An antibody Fv against a molybdopterin synthase sulfur carrier subunit

The most distinctive residue of this site is the target's very last one, a glycine with no side chain to grip. It ends a short tail on the molybdopterin synthase sulfur carrier subunit from an unclassified Marinobacterium. Every structure and binding effect described here is a computed prediction and may be mistaken.

The target sequence is: MLKIVYFASLKDRIGRSEESIDLPEGISSVDSLIDHLSTMHGEEWSSTINGSTVLVAVNHEMSDRSAPIKEGDEVAFFPPVTGG

The starting Fv is: VH: DVQLQESGPSLVKPSQTLSLTCSVTGDSIEDDWWSWIRKFPGNRLEYMGFVVDEKYKFYNPSLKSRISITRDTSKNQYYLDLNSVTTEDTATYYCANYDLDYWGQGTLVTVSA VL: DIVLTQSPATLSVTPGNSVSLSCRASQSIGTDLHWYQQKSHESPRLLIKYASTLESGIPSRFSGSGSGTDFTLSINSVETEDFGMYFCQQSGGLPVTFGGGTKLEIK

Binder residues carry H: for the heavy chain or L: for the light, numbered sequentially along each chain, and target residues have no prefix. The tail runs Pro79, Pro80, Val81, Thr82, Gly83, Gly84. Beside it lies a largely hydrophobic sheet face that includes Phe7, Leu55, Ala57 and Phe78. The starting design is the first lead.

The first variant combines H:p.Phe50Lys, H:p.Tyr56Phe and H:p.Leu100Val. In CDR-H2, H:Phe50 rests on Met62 and Val81, while H:Tyr56 covers Phe7, Ala57, His60, Ala76 and Phe78 and hydrogen-bonds to Glu74. H:Leu100, in CDR-H3, grazes Thr82. The result is a large predicted loss, with no reliable pose. A charge among hydrophobic groups and a missing hydroxyl are both plausible causes, but they cannot be separated.

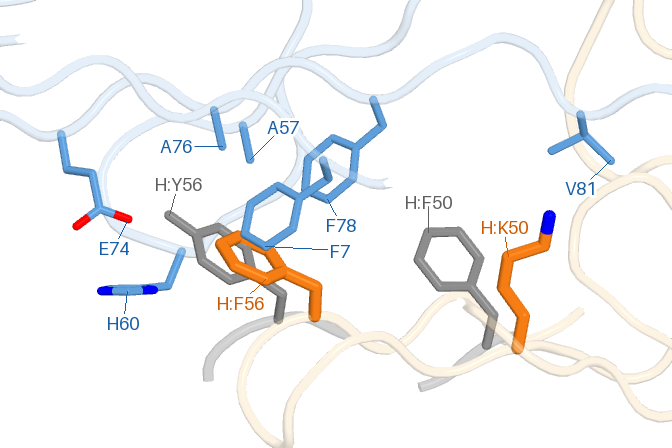
H:p.Tyr56Phe and H:p.Phe50Lys near Phe7, Glu74, Phe78 and Val81, with old side chains gray, new ones orange and target residues blue. In every panel, a dashed line is a polar contact in that particular model; the text goes by what most predictions agree on, which may be fewer bonds.

Next come H:p.Lys55Thr, H:p.Leu100Arg and L:p.Gly92Ser. H:Lys55 leans on His60, while H:Leu100 only brushes Thr82, as L:Gly92 does Thr53. Predicted binding is essentially unchanged, so the lead stays. H:Thr55 still meets His60, L:Ser92 stays marginal, and H:Arg100 makes a backbone-to-backbone hydrogen bond with Gly84. Neighbouring contacts with Val81 are both made and broken, so the changes may simply cancel.

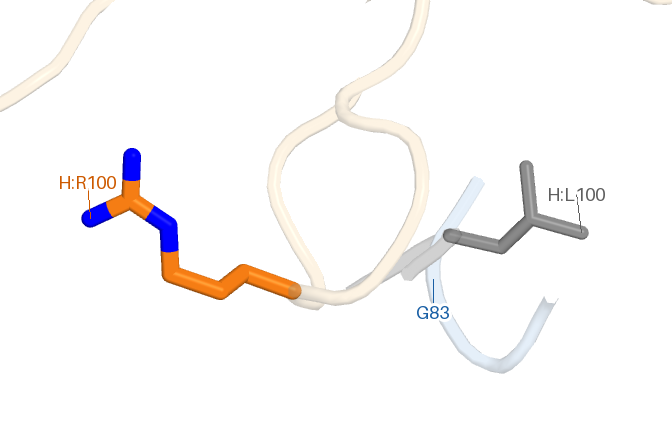
H:p.Leu100Arg near Gly83, with the old binder superposed on the new pose.

Another variant joins H:p.Phe50Asp, H:p.Lys55Gly and L:p.Tyr50Arg, replacing side chains that lie against Met62 and Val81, His60, and Thr82, respectively. A predicted loss follows, and the complex cannot be placed with confidence. Once again a charge replaces the ring at H:50, which makes that edit a suspect, though either companion could contribute.

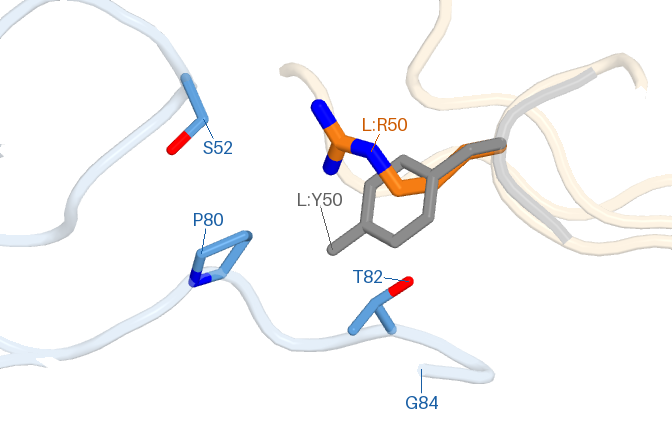
L:p.Tyr50Arg near Ser52, Pro80, Thr82 and Gly84, with the variant superposed on the earlier design's pose.

On its own, H:p.Tyr56Pro replaces the ring that spans the sheet face and bonds to Glu74. This is a predicted loss, again without a dependable pose. Proline can neither cover that surface nor donate a hydrogen bond, and it may also distort CDR-H2.

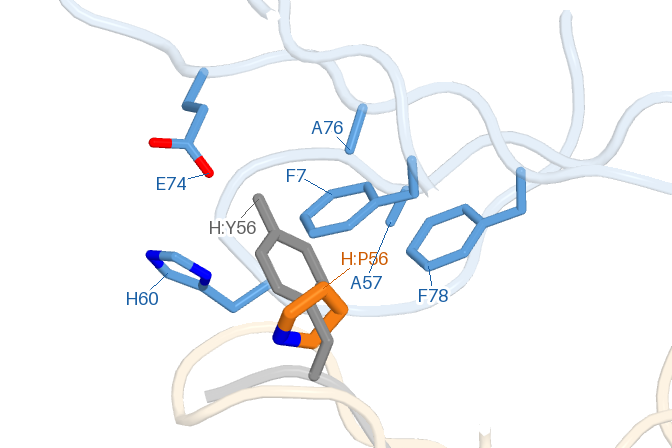
H:p.Tyr56Pro beside Phe7, Ala57, His60, Glu74, Ala76 and Phe78.

L:p.Gln89Ser shortens a CDR-L3 residue that only skims Val81 and Thr82. The model predicts a loss. Serine has no lasting contact with the target, and H:Phe50 comes away from Val81. The glutamine probably helps shape the pocket for the tail more than its light contacts suggest.

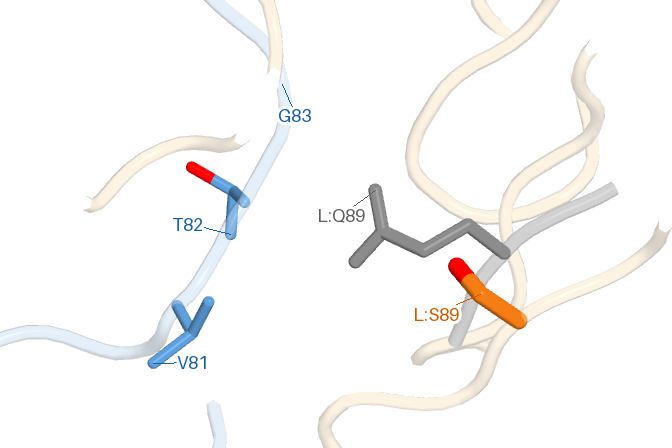
L:p.Gln89Ser near Val81, Thr82 and Gly83.

H:p.Asp99Asn arrives with L:p.Gly92Tyr. The aspartate, in CDR-H3, pairs backbone to backbone with Gly83 and touches Gly84, and the glycine is just within reach of Thr53. Together they give a predicted gain, and both enter the current lead. H:Asn99 bonds through its backbone to Thr82 and also bonds to the Gly84 backbone. L:Tyr92 hardly meets Thr53, while H:Tyr47 and H:Phe50 let go of Val81. A neutral amide may sit more easily by the terminal carboxylate, but neither edit can be credited alone.

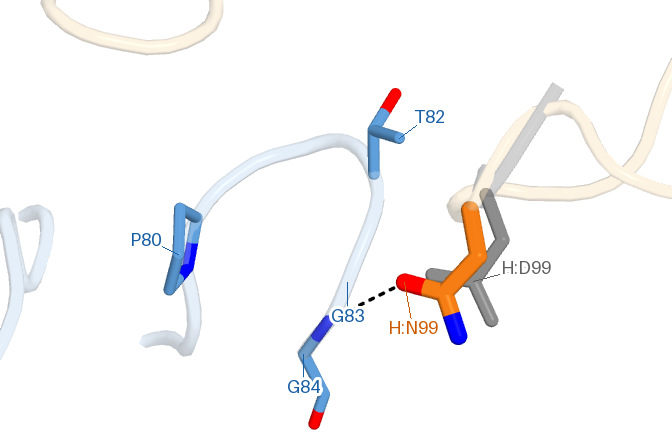
H:p.Asp99Asn beside Pro80, Thr82, Gly83 and Gly84.

L:p.Tyr50Arg is now tried singly. In the current lead, this CDR-L2 tyrosine bonds to the Thr82 backbone and lies against Gly83. The edit brings a predicted gain and is kept. Arginine still lies against Gly83 and now bonds to its backbone, although H:Asn99 gives up its bond to Gly84. A long, positive hydrogen-bond donor plausibly suits the exposed carbonyls near an acidic chain end. The earlier loss involving this edit may therefore have come from its companions.

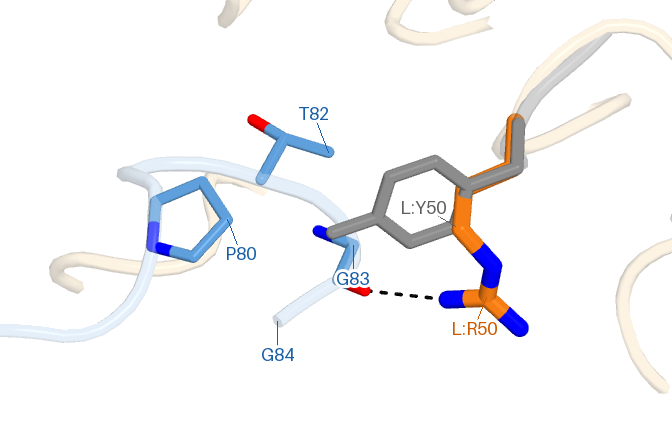
L:p.Tyr50Arg beside Pro80, Thr82, Gly83 and Gly84.

L:p.Ser91Trp enlarges a CDR-L3 residue that sits against Thr82 and bonds to its backbone. The predicted loss is large. Tryptophan reaches Leu55 and Val81, but the hydrogen bond is gone, H:Tyr98 no longer packs against the tail's prolines, and L:Val96 leaves Val81. The indole seems to crowd the tail out of its seat.

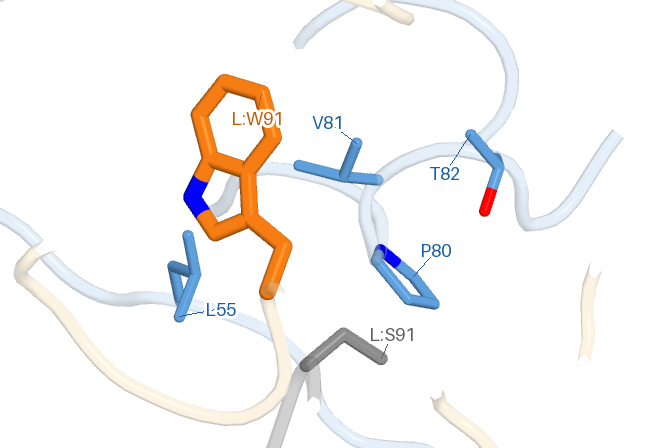
L:p.Ser91Trp among Leu55, Pro80, Val81 and Thr82.

The following variant carries H:p.Tyr98Phe, L:p.Asp32Asn and L:p.Arg50Tyr. H:Tyr98, in CDR-H3, lies along Pro79, Pro80 and Val81 and bonds to the Pro79 backbone. L:Asp32 bonds to Thr53, and L:Arg50 holds Gly83. A large predicted loss results. H:Phe98 keeps the packing without the bond, L:Asn32 scarcely reaches Thr53, and L:Tyr50 returns to the Thr82 backbone. Undoing the arginine probably costs something, and the lost bonds at H:98 and L:32 may add to it.

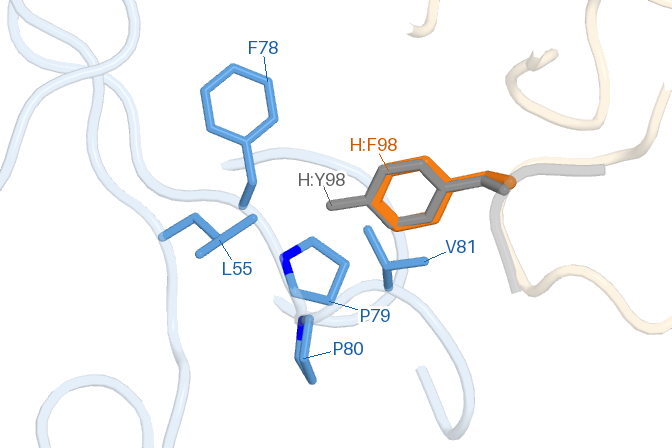
H:p.Tyr98Phe near Leu55, Phe78, Pro79, Pro80 and Val81.

H:p.Leu100Ser and L:p.Leu94Val shrink two leucines. In the current lead, the first packs against Val81 and the second bridges Leu55 and Met62. Here too the prediction is a large loss. H:Ser100 loses steady contact, and L:Val94 reaches only Met62. Both shorter side chains likely leave hydrophobic surface uncovered, though their shares of the loss are unknown.

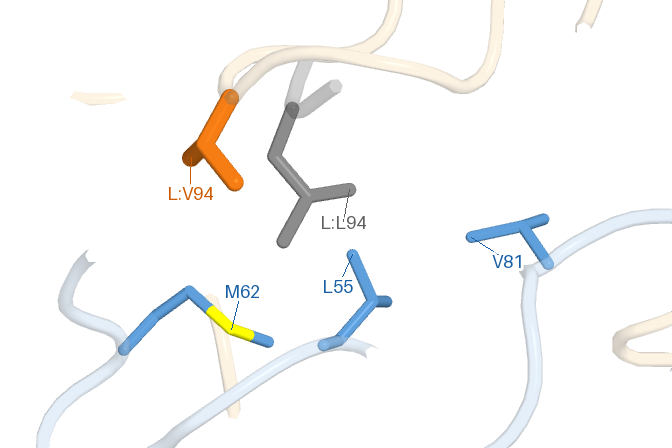
L:p.Leu94Val near Leu55, Met62 and Val81.

H:p.Tyr98Glu with H:p.Asn99Asp makes neighbouring CDR-H3 positions acidic. The tyrosine lines Pro79 through Val81, and the asparagine's backbone bonds to Val81 and Thr82. The pair yields a predicted loss. H:Glu98 makes only glancing contacts, while H:Asp99 keeps the Thr82 bond and trades Val81 for Gly84. Phe7 loses H:Trp33 and gains H:Val52. In this setting, glutamate apparently fails to make up for the ring's packing.

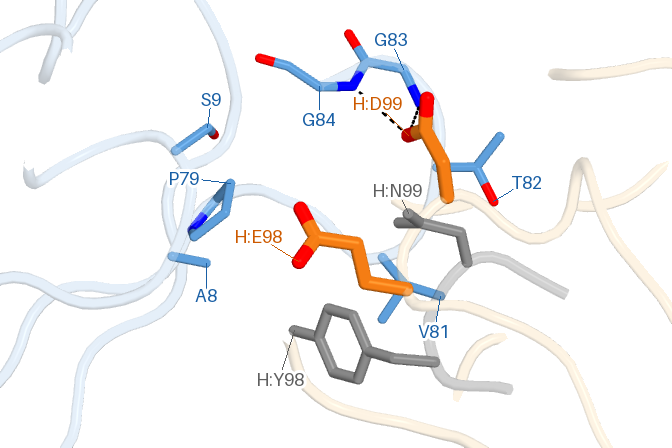
H:p.Tyr98Glu and H:p.Asn99Asp near Ala8, Ser9, Pro79, Val81, Thr82 and Gly84.

In CDR-H2, H:p.Tyr56Thr is paired with H:p.Phe58Tyr. The old tyrosine covers the sheet face, and the phenylalanine rests on Met62. They produce a large predicted loss. H:Tyr58 still meets Met62, but H:Thr56 keeps only Phe78 and a new hydrogen bond to His60. The lost coverage and Glu74 bond are the likelier cause, in keeping with the proline result.

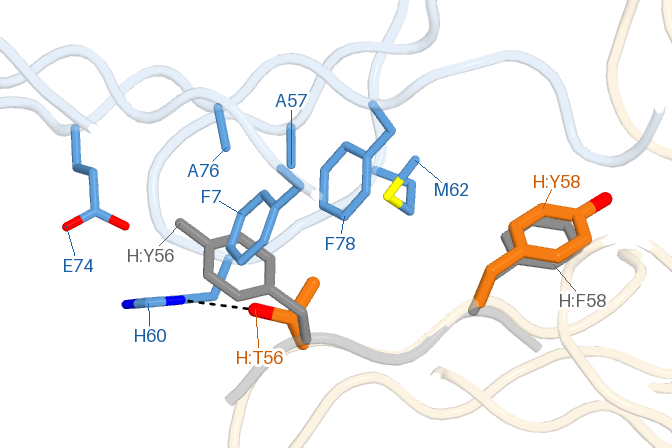
H:p.Tyr56Thr and H:p.Phe58Tyr near Phe7, His60, Met62, Glu74 and Phe78.

H:p.Asn99Asp, L:p.Thr31Asn and L:p.Tyr92Gly are tested together. H:Asn99 bonds to Val81 and Thr82, L:Thr31 has no regular partner on the target, and L:Tyr92 by now rests on Thr53. The prediction is about level, and the current lead stands. H:Asp99 keeps the Thr82 bond, L:Asn31 stays clear, L:Gly92 only grazes Thr53, and L:Ser91 picks up Val81. Since this reverses the earlier favorable pair, those edits seem dispensable once L:Arg50 is present, unless L:Asn31 compensates.

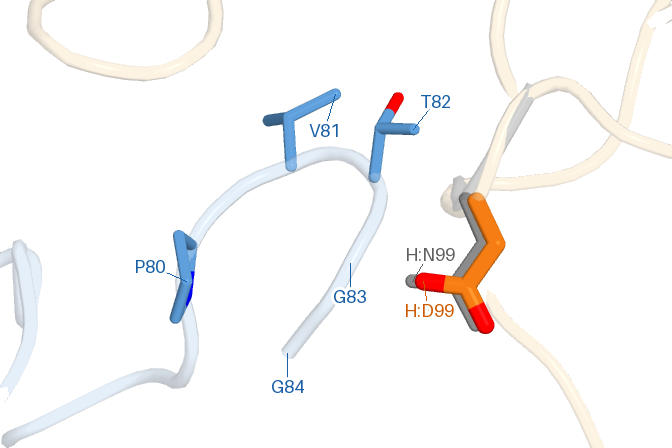
H:p.Asn99Asp beside the tail from Pro80 to Gly84.

H:p.Tyr98Glu alone removes the ring from Pro79, Pro80 and Val81, along with its bond to the Pro79 backbone. It registers as a predicted loss. Glutamate bonds to Ser9 and H:Asp31 forms a salt bridge with Lys11, but H:Trp33 shifts from Phe7, Ala8 and Phe78 to Pro80 and Val81. The tryptophan seems to fill the vacancy at the expense of its own packing.

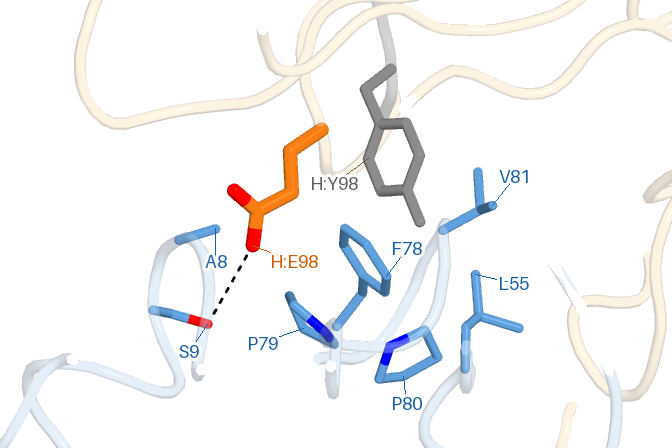
H:p.Tyr98Glu near Ala8, Ser9, Phe78, Pro79, Pro80 and Val81.

H:p.Asp32Pro alters a CDR-H1 residue with no steady hold on the target. The outcome is a predicted loss. Proline makes no lasting contact either, yet H:Trp33 leaves Phe7 and Ala8, and H:Tyr98 loses its Pro79 bond. H:Asp31 gains Lys11 and H:Val52 gains Phe7, evidently without compensating. Proline's constrained backbone probably reshapes the loop.

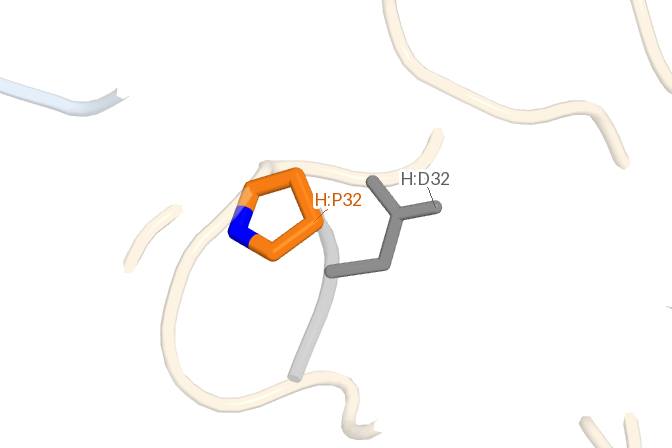
H:p.Asp32Pro, with no target residue close enough to be drawn.

H:p.Trp34Leu is then combined with H:p.Tyr98Glu and H:p.Asn99Asp. The CDR-H1 tryptophan has no stable target contact, while the tyrosine and asparagine hold the tail from Pro79 to Thr82. This variant shows a predicted gain, and all three edits are kept. H:Leu34 also stays off the target. H:Glu98 pairs backbone to backbone with Thr82, and H:Asp99 bonds to Thr82 and Gly83. H:Glu30 and H:Asp31 close in on Ala8, and H:Asp31 meets Phe7 as H:Trp33 releases it. H:Phe58 and L:Leu94 leave Met62. The same acidic pair gave a loss without H:Leu34, so the leucine makes the difference in this background. It may let the heavy-chain loops settle differently, though its own contacts offer no explanation.

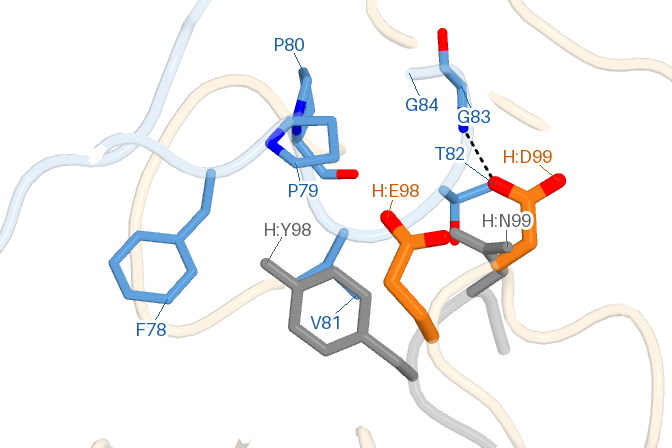
H:p.Tyr98Glu and H:p.Asn99Asp along the target from Phe78 to Gly84.

That variant is the best overall, with a confidently modelled interface and a large predicted gain over the start. It carries H:p.Trp34Leu, H:p.Tyr98Glu, L:p.Tyr50Arg and L:p.Gly92Tyr, with H:99 back to aspartate.

Its sequence is: VH: DVQLQESGPSLVKPSQTLSLTCSVTGDSIEDDWLSWIRKFPGNRLEYMGFVVDEKYKFYNPSLKSRISITRDTSKNQYYLDLNSVTTEDTATYYCANEDLDYWGQGTLVTVSA VL: DIVLTQSPATLSVTPGNSVSLSCRASQSIGTDLHWYQQKSHESPRLLIKRASTLESGIPSRFSGSGSGTDFTLSINSVETEDFGMYFCQQSYGLPVTFGGGTKLEIK

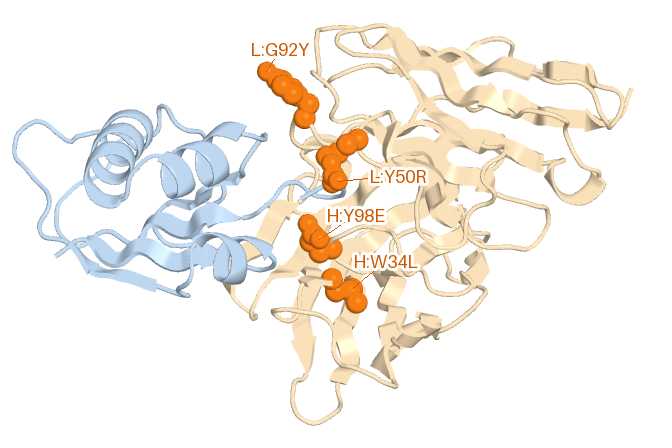
The whole final complex, with the target pale blue, the binder pale orange and side chains that differ from the start as orange spheres.

For this target, the predictions favor a binder that covers the sheet face with aromatic rings and holds the tail with hydrogen bonds. On the sheet side, that means tyrosine at H:56 over Phe7 and Phe78 and bonded to Glu74, with H:Trp33 and H:Phe50 alongside and L:Leu94 reaching Leu55. Val81 sits among the nonpolar groups of H:Tyr47, H:Phe50, H:Leu100 and L:Val96. The rest of the tail suits polar partners: a small serine at L:91, glutamine at L:89, arginine at L:50, and the backbone of H:99, where aspartate and asparagine both serve. L:Asp32 supplies a bond to Thr53.

The predictions disfavor bulk at L:91, a short side chain at H:56 or L:89, and proline at H:32. Less certainly, they argue against charge at H:50 and against shortening the leucines at H:100 and L:94. At H:98 they favor tyrosine while H:Trp34 remains, with glutamate favored only in the company of H:Leu34 and H:Asp99, so even a residue that stays off the target can decide which side chain suits the interface.